Engineer: The target is an AimR family lysis-lysogeny pheromone receptor from Bacillus, possibly one domain of it.

Target sequence: MCGKALLYIVTGEKEKAATILRKYEKENGSLSPMKLCYLGIALEDRKLLEKSIELFYSQGCKFYSYLPRKILVYINKNGIIYKGDTK

Starting minibinder: DKYLKLDEKEIKKLFLKALKEKGATFSQAVNFVILLYALSFGRITAKKFEKAEKLADKYEKIKDSVSEDDKKEFADEIMKILN

Co-folded model of the target and the binder:
């Protein structure tokens, strides 16, 4: 159950969220698009948010991509630096 | 980490849309709205998180009996928990 990762995200425990999500990824071989969104937030990683969007679209779940899409808009518009960004 | 500037009215509208998505469980929609709320208003306590997830589990168990009016009531209850 990935409810624990979300709990860590919304309570501000980003390192704990990332640890659980990486462990889940290693054990299961992949992350769902929502879990990729959580990991992107936790690691402040633009590419993970982009992958989350791509997977939501490929699965026909366009609406739920709202979250990673709006986060990317916000960080780009406000000059916030995520991993893979040398701005 | 307030990445969004949604007010409670906008969040509730998005939550109601999330509840209508094909194949979405109550927990999936609740996870979506919890994150929306946290990204708009700031951190949510573990107590509020747990209470919202427990309500989602309750509705999932009776999902075949949940009407569209019941979904509106559920959304109101979740928004009250998160506030």
């Amino acid at each position: 159950m990935c409810g624990k990762a979300l709990l860590y995200i919304v309570t501000g425990e980003k390192e704990k969220a990332a640890t659980i999500l990486r462990k889940y990824e290693k054990e299961n071989g992949s992350l769902s698009p929502m879990k990729l969104c959580y990991l992107g937030i936790a690691l402040e990683d633009r590419k993970l948010l982009e992958k989350s969007i791509e997977l939501f679209y490929s699965q026909g779940c366009k609406f739920y991509s709202y979250l990673p899409r709006k986060i990317l808009v916000y960080i780009n518009k406000n000059g916030i630096i995520y991993k893979g960004d040398t701005k | 980490d307030k990445y969004l500037k949604l007010d409670e009215k906008e969040i509730k509208k998005l939550f109601l849309k999330a509840l209508k998505e094909k194949g979405a469980t109550f927990s999936q929609a609740v996870n979506f709205v919890i994150l929306l709320y946290a990204l708009s208003f700031g951190r949510i306590t573990a107590k509020k998180f747990e209470k919202a997830e427990k309500l989602a589990d309750k509705y999932e168990k009776i999902k075949d009996s949940v009407s569209e009016d019941d979904k509106k009531e559920f959304a109101d209850e979740i928004m009250k928990i998160l506030n």

All structures and binding outcomes here are computed, and none has been measured.

The first variant is D1W, L6F and R43V. In the binder's loops, D1 forms a salt bridge with target K14, L6 grazes target Y66, and R43 rests on target T11 and G12. Does this damage the interface?

Analyst: Yes, predicted binding suffers badly, so the starting design remains the template. W1 lies against target I9, G12 and K14, F6 reaches Y66 and K70, and V43 keeps only T11. Losing the charge pair may be costly, though no substitution is isolated.

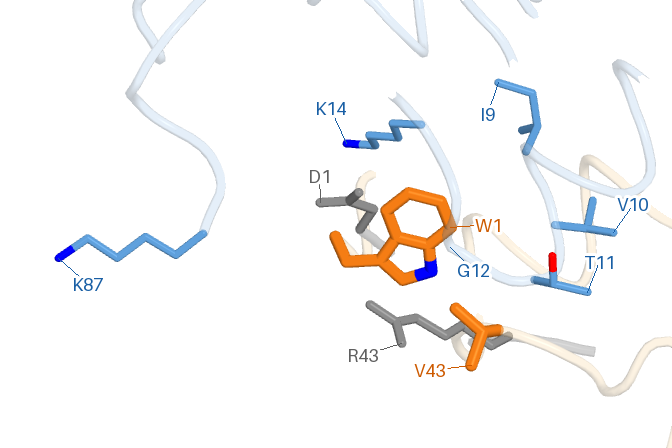
D1W and R43V near target I9, T11, G12 and K14, with old side chains gray, new ones orange and target residues blue. The close-ups each come from a single predicted structure, whose polar contacts are dashed; the text follows the consensus of the predictions, so the two can differ.

Engineer: Binder F74, in helix 4, has no steady target contact. Should F74A be considered a gain-of-binding variant?

Analyst: Yes, it gains predicted binding and becomes the template. A74 makes no steady contact either. Binder F49 picks up target V10, while binder A18 and E21 let go of target Y64. The effect is presumably indirect, and the contacts don't explain it.

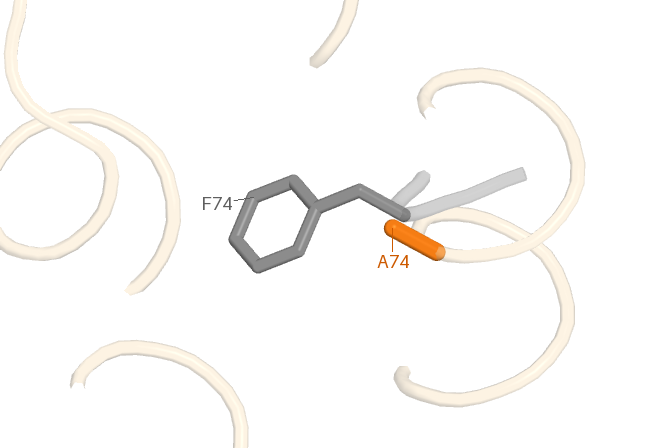
F74A, with no target residue close enough to draw.

Engineer: Binder Q28, in helix 2, just brushes target Y64. Does Q28M improve on the template?

Analyst: No, predicted binding is on a par, so it isn't kept. Methionine settles against Y64, but binder F32 loses target L67 while gaining Y66, so the changes may cancel.

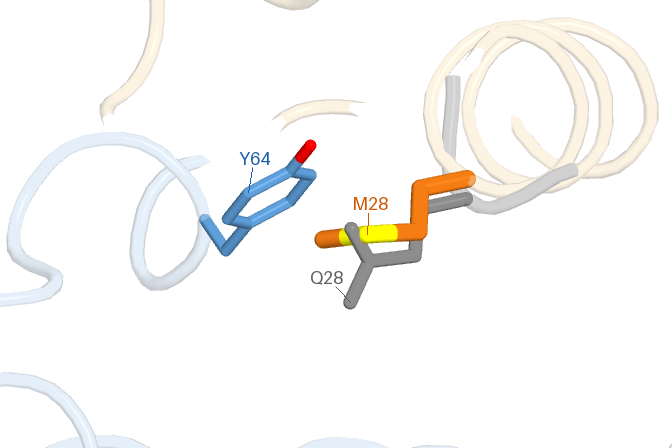
Q28M beside target Y64.

Engineer: Binder loop residues Y3 and E21 touch target I71 and Y74, and F63, respectively. A38 in helix 2 meets target V10. Do Y3H, E21S and A38Y harm the interface?

Analyst: Yes, binding likely suffers in the model. H3 and S21 only skim the target. Y38 contacts target I9 and V10, but binder F49 loses V10. Crowding by tyrosine or thinner packing at the loops could be responsible.

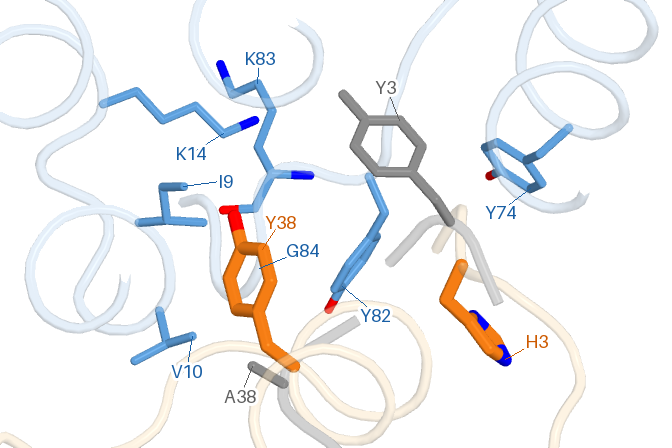
Y3H and A38Y near target I9, V10, Y74 and Y82.

Engineer: Binder A24 sits in a loop, without steady contact in the template. Is A24S a gain?

Analyst: No, it is predicted to be neutral. Serine touches and hydrogen-bonds to target Y64, but a bond that competes with water may be worth little.

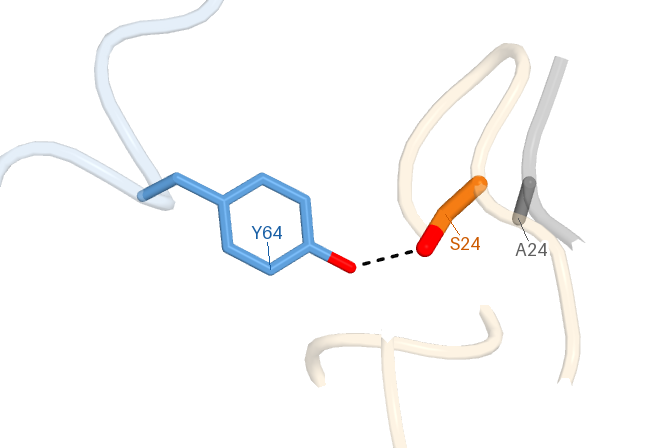
A24S beside target Y64.

Engineer: Binder E21 touches target F63, R43 touches T11 and G12, and F49 in helix 3 covers target L6, L7 and V10. Do E21I, R43I and F49H bind better than the template?

Analyst: No, modelled binding is comparable. I21 spans target F63 and Y64, I43 meets V10 and T11, and H49 retains L7 and V10. Histidine's flat ring may replace enough of phenylalanine, or the isoleucines may compensate.

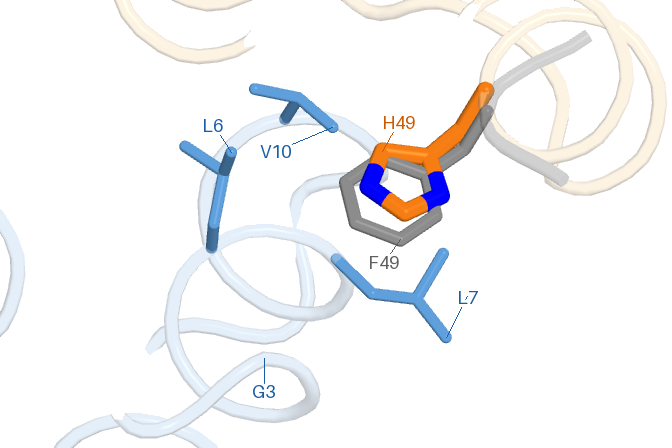
F49H near target G3, L6, L7 and V10.

Engineer: Does Y3F alone weaken the interface, given that binder Y3 lies on target I71 and Y74?

Analyst: No, predicted binding holds, and the template stays. Phenylalanine keeps both and adds target I75 and Y82. The hydroxyl seems dispensable, and the wider contact brings no evident benefit.

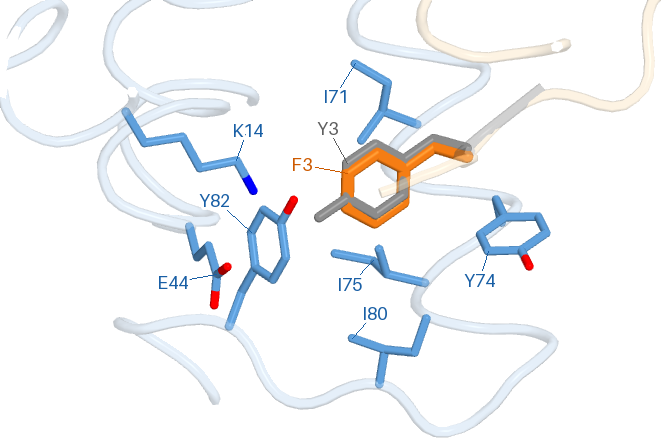
Y3F near target I71, Y74, I75 and Y82.

Engineer: Binder L6 grazes target Y66, N31 in helix 2 touches target L6, and A46 in helix 3 skims target L7 and T11. Do L6F, N31Y and A46D gain binding?

Analyst: No, the computed effect is neutral. F6 again meets target Y66 and K70, Y31 covers target G3 and L6, and D46 stays marginal. L6F is tolerated here, making it a less likely cause of the first variant's drop.

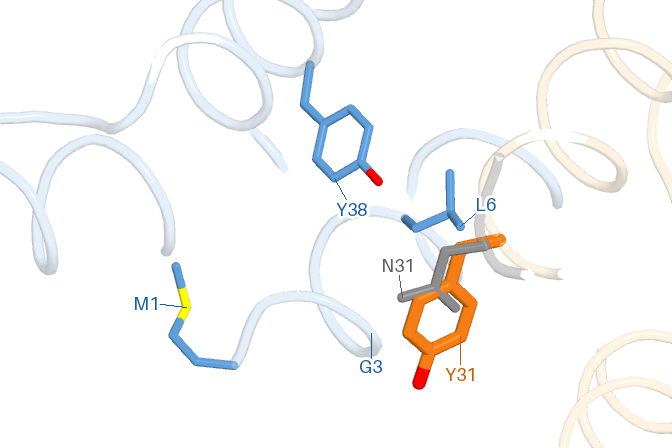
N31Y near target G3, L6 and Y38.

Engineer: Next are E21I, I34M and R43S. Binder I34, in helix 2, rests on target V10, with E21 on F63 and R43 on T11 and G12. Is binding improved?

Analyst: No, the prediction is level with the template. I21 again adds target Y64, M34 only brushes L6 and V10, and S43 keeps T11. Arginine appears unnecessary at 43, which casts more suspicion on D1W earlier.

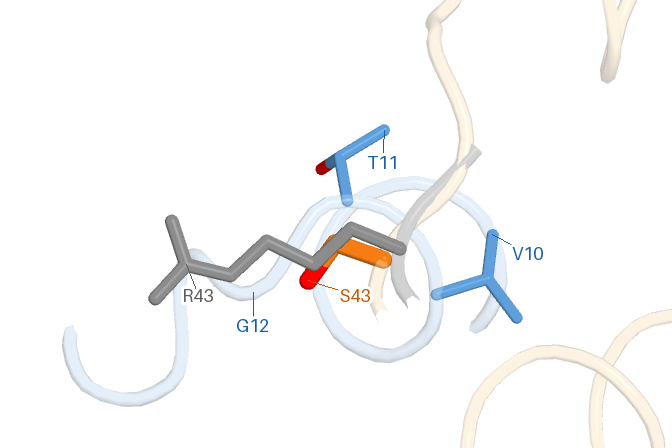
R43S near target V10, T11 and G12.

Engineer: Binder K17 in helix 1 and E21 both touch target F63, while F49 covers target L6, L7 and V10. Are K17M, E21A and F49V damaging?

Analyst: Yes, binding is expected to weaken. M17 keeps F63, A21 loses contact, and V49 reaches only L7. Binder I44 also loses its packing on target V10. Valine may be too small for this hydrophobic patch, though shortening residue 21 could contribute.

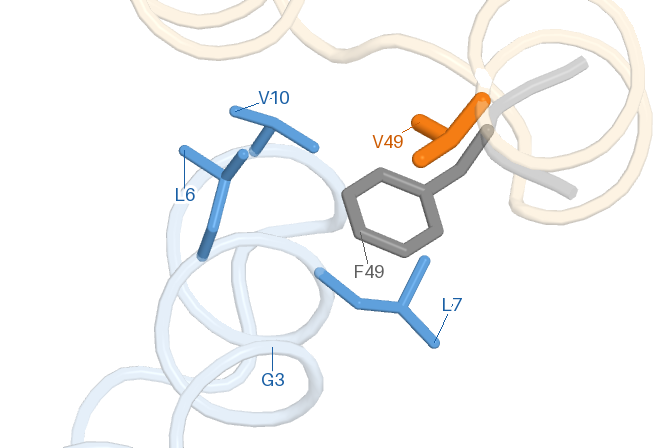
F49V near target G3, L6, L7 and V10.

Engineer: Binder A18 in helix 1 touches target F63, while A38 and L39 in helix 2 touch target V10 and I71. Do A18G, A38V and L39F count as a gain?

Analyst: No, they lose predicted binding. G18 trades F63 for a backbone hydrogen bond to target Y64, V38 stays on V10, and F39 moves to I41 and L67. Binder L35 loses target I41, and F32 loses L67. Extra bulk may disturb helix 2's fit, or glycine may loosen helix 1.

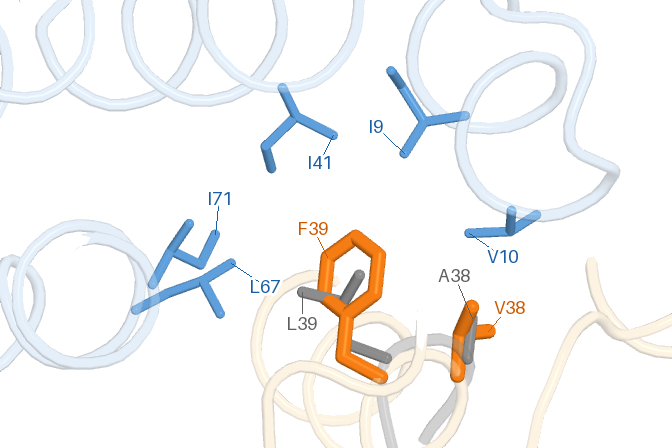
L39F and A38V near target V10, I41, L67 and I71.

Engineer: Binder A18 touches target F63, and L35 in helix 2 nestles among target L6, Y38, I41 and L67. Loop residue I44 rests on target V10, with a hydrogen bond between their backbones. Do A18M, L35D and I44Y beat the template?

Analyst: No, predicted binding declines steeply and the binder shifts position. M18 touches target F63 and Y64, D35 has only a hydrogen bond to Y38, and Y44 leaves V10 for G3, L6 and L7. Binder Y3 moves to target I9 and K14. A charge in leucine's greasy pocket is a plausible cause, as is the lost backbone bond.

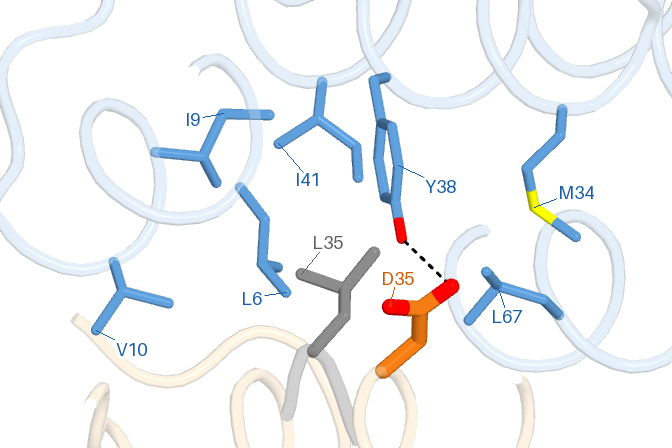
L35D near target L6, Y38, I41 and L67.

Engineer: Does Y3P hurt, replacing the binder ring that touches target I71 and Y74?

Analyst: No, binding holds in the prediction, although proline keeps only Y74. This loop apparently needs no aromatic ring, so Y3H is a weaker suspect for the earlier loss.

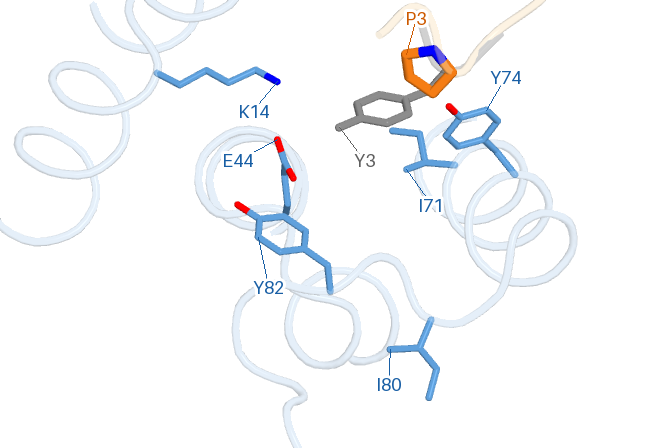
Y3P near target I71, Y74 and Y82.

Engineer: Binder loop residue K2 grazes target Y74, Y3 touches I71 and Y74, and K17 touches F63. Is K2R with Y3W and K17E a gain-of-binding variant?

Analyst: No, it is modelled as neutral. W3 spreads over target I41, E44, I71, Y74 and I75, while R2 and E17 keep their predecessors' contacts. Position 17 may meet F63 through its carbon chain, which would explain why charge reversal is tolerated.

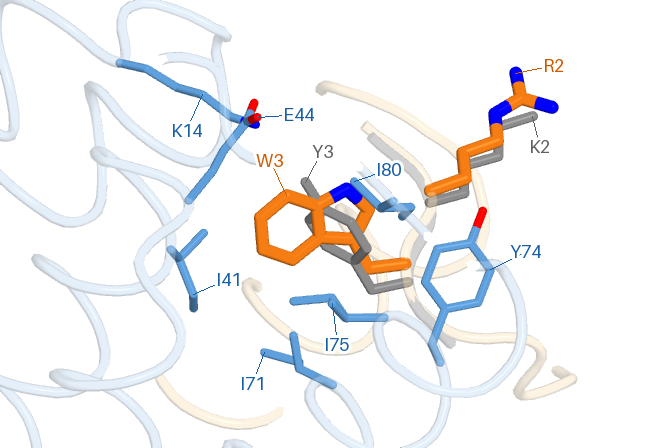
Y3W and K2R near target I41, E44, I71, Y74 and I75.

Engineer: Binder L14, in helix 1, lies against target F63 and Y66. Is L14G an improvement on the template?

Analyst: No, predicted binding declines. Glycine scarcely reaches F63 and loses Y66. This single substitution suggests that leucine's cover of those rings matters, though glycine may also destabilize the helix.

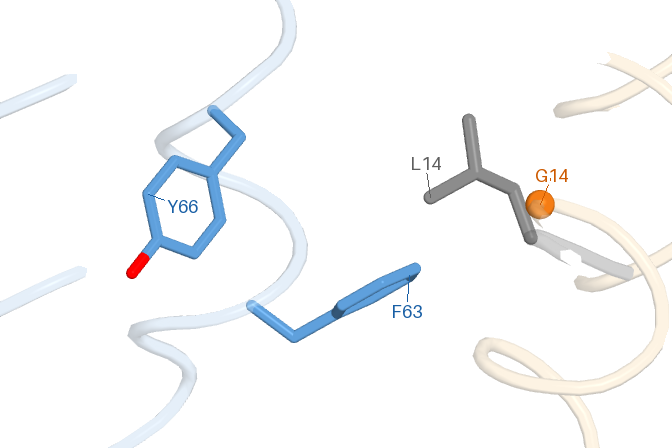
L14G beside target F63 and Y66.

Engineer: Binder Y3 touches target I71 and Y74, K17 touches F63, and K58 in helix 3 has no steady contact. Do Y3K, K17R and K58E damage the interface?

Analyst: No, they are predicted to benefit binding, and this becomes the template. K3 lies along target I71 and Y82, despite the like charge of target K14 nearby. R17 keeps F63, and E58 makes no steady contact. The contacts don't explain the gain, and no one substitution can be credited.

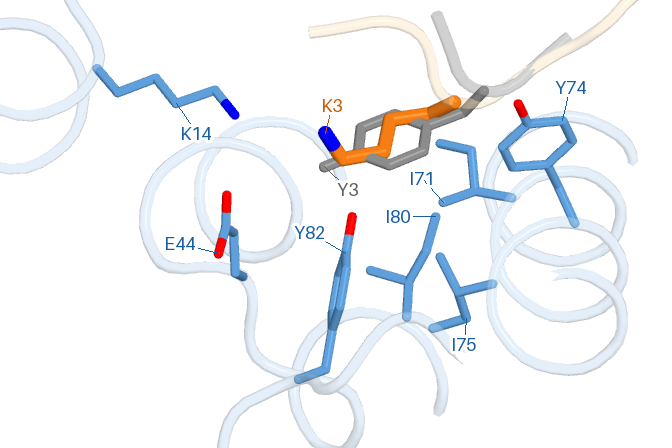
Y3K near target K14, I71, Y74 and Y82.

Engineer: Which design is best overall?

Analyst: The one carrying Y3K, K17R, K58E and F74A. It has a confidently modelled interface and better predicted binding than the start.

Final sequence: DKKLKLDEKEIKKLFLRALKEKGATFSQAVNFVILLYALSFGRITAKKFEKAEKLADEYEKIKDSVSEDDKKEAADEIMKILN

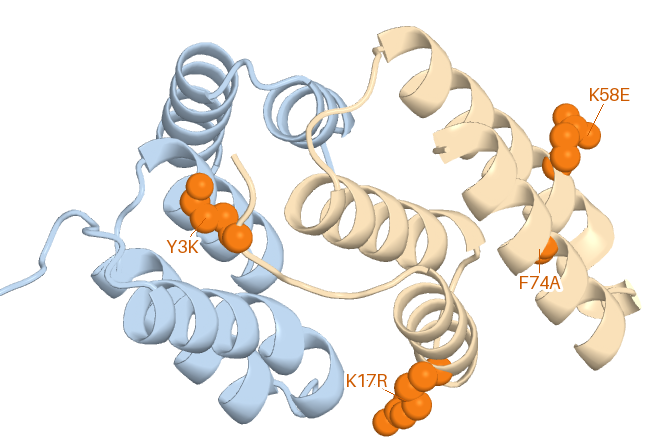
The final complex, with the target pale blue, the binder pale orange and side chains differing from the start as orange spheres.

Engineer: What does this target want from a binder?

Analyst: The predictions favor hydrophobic cover of its helices. Binder L35 fills the pocket of target L6, Y38, I41 and L67, flanked by F32 on target F63, Y64 and L67, and L39 on I41 and I71. Binder L14 covers target F63. Around target V10, the favored arrangement is a small residue at binder 38, a ring at 49, and I44 with its backbone hydrogen bond. Binder positions 3, 17 and 43 accept varied chemistry, and extra contacts at 3, 24 or 28 bring no predicted gain by themselves.

The predictions disfavor glycine at 14. With less certainty, since these came in combinations, they also disfavor a charge at 35, more bulk at 38, 39 or 44, small residues at 21 or 49, and tryptophan at 1.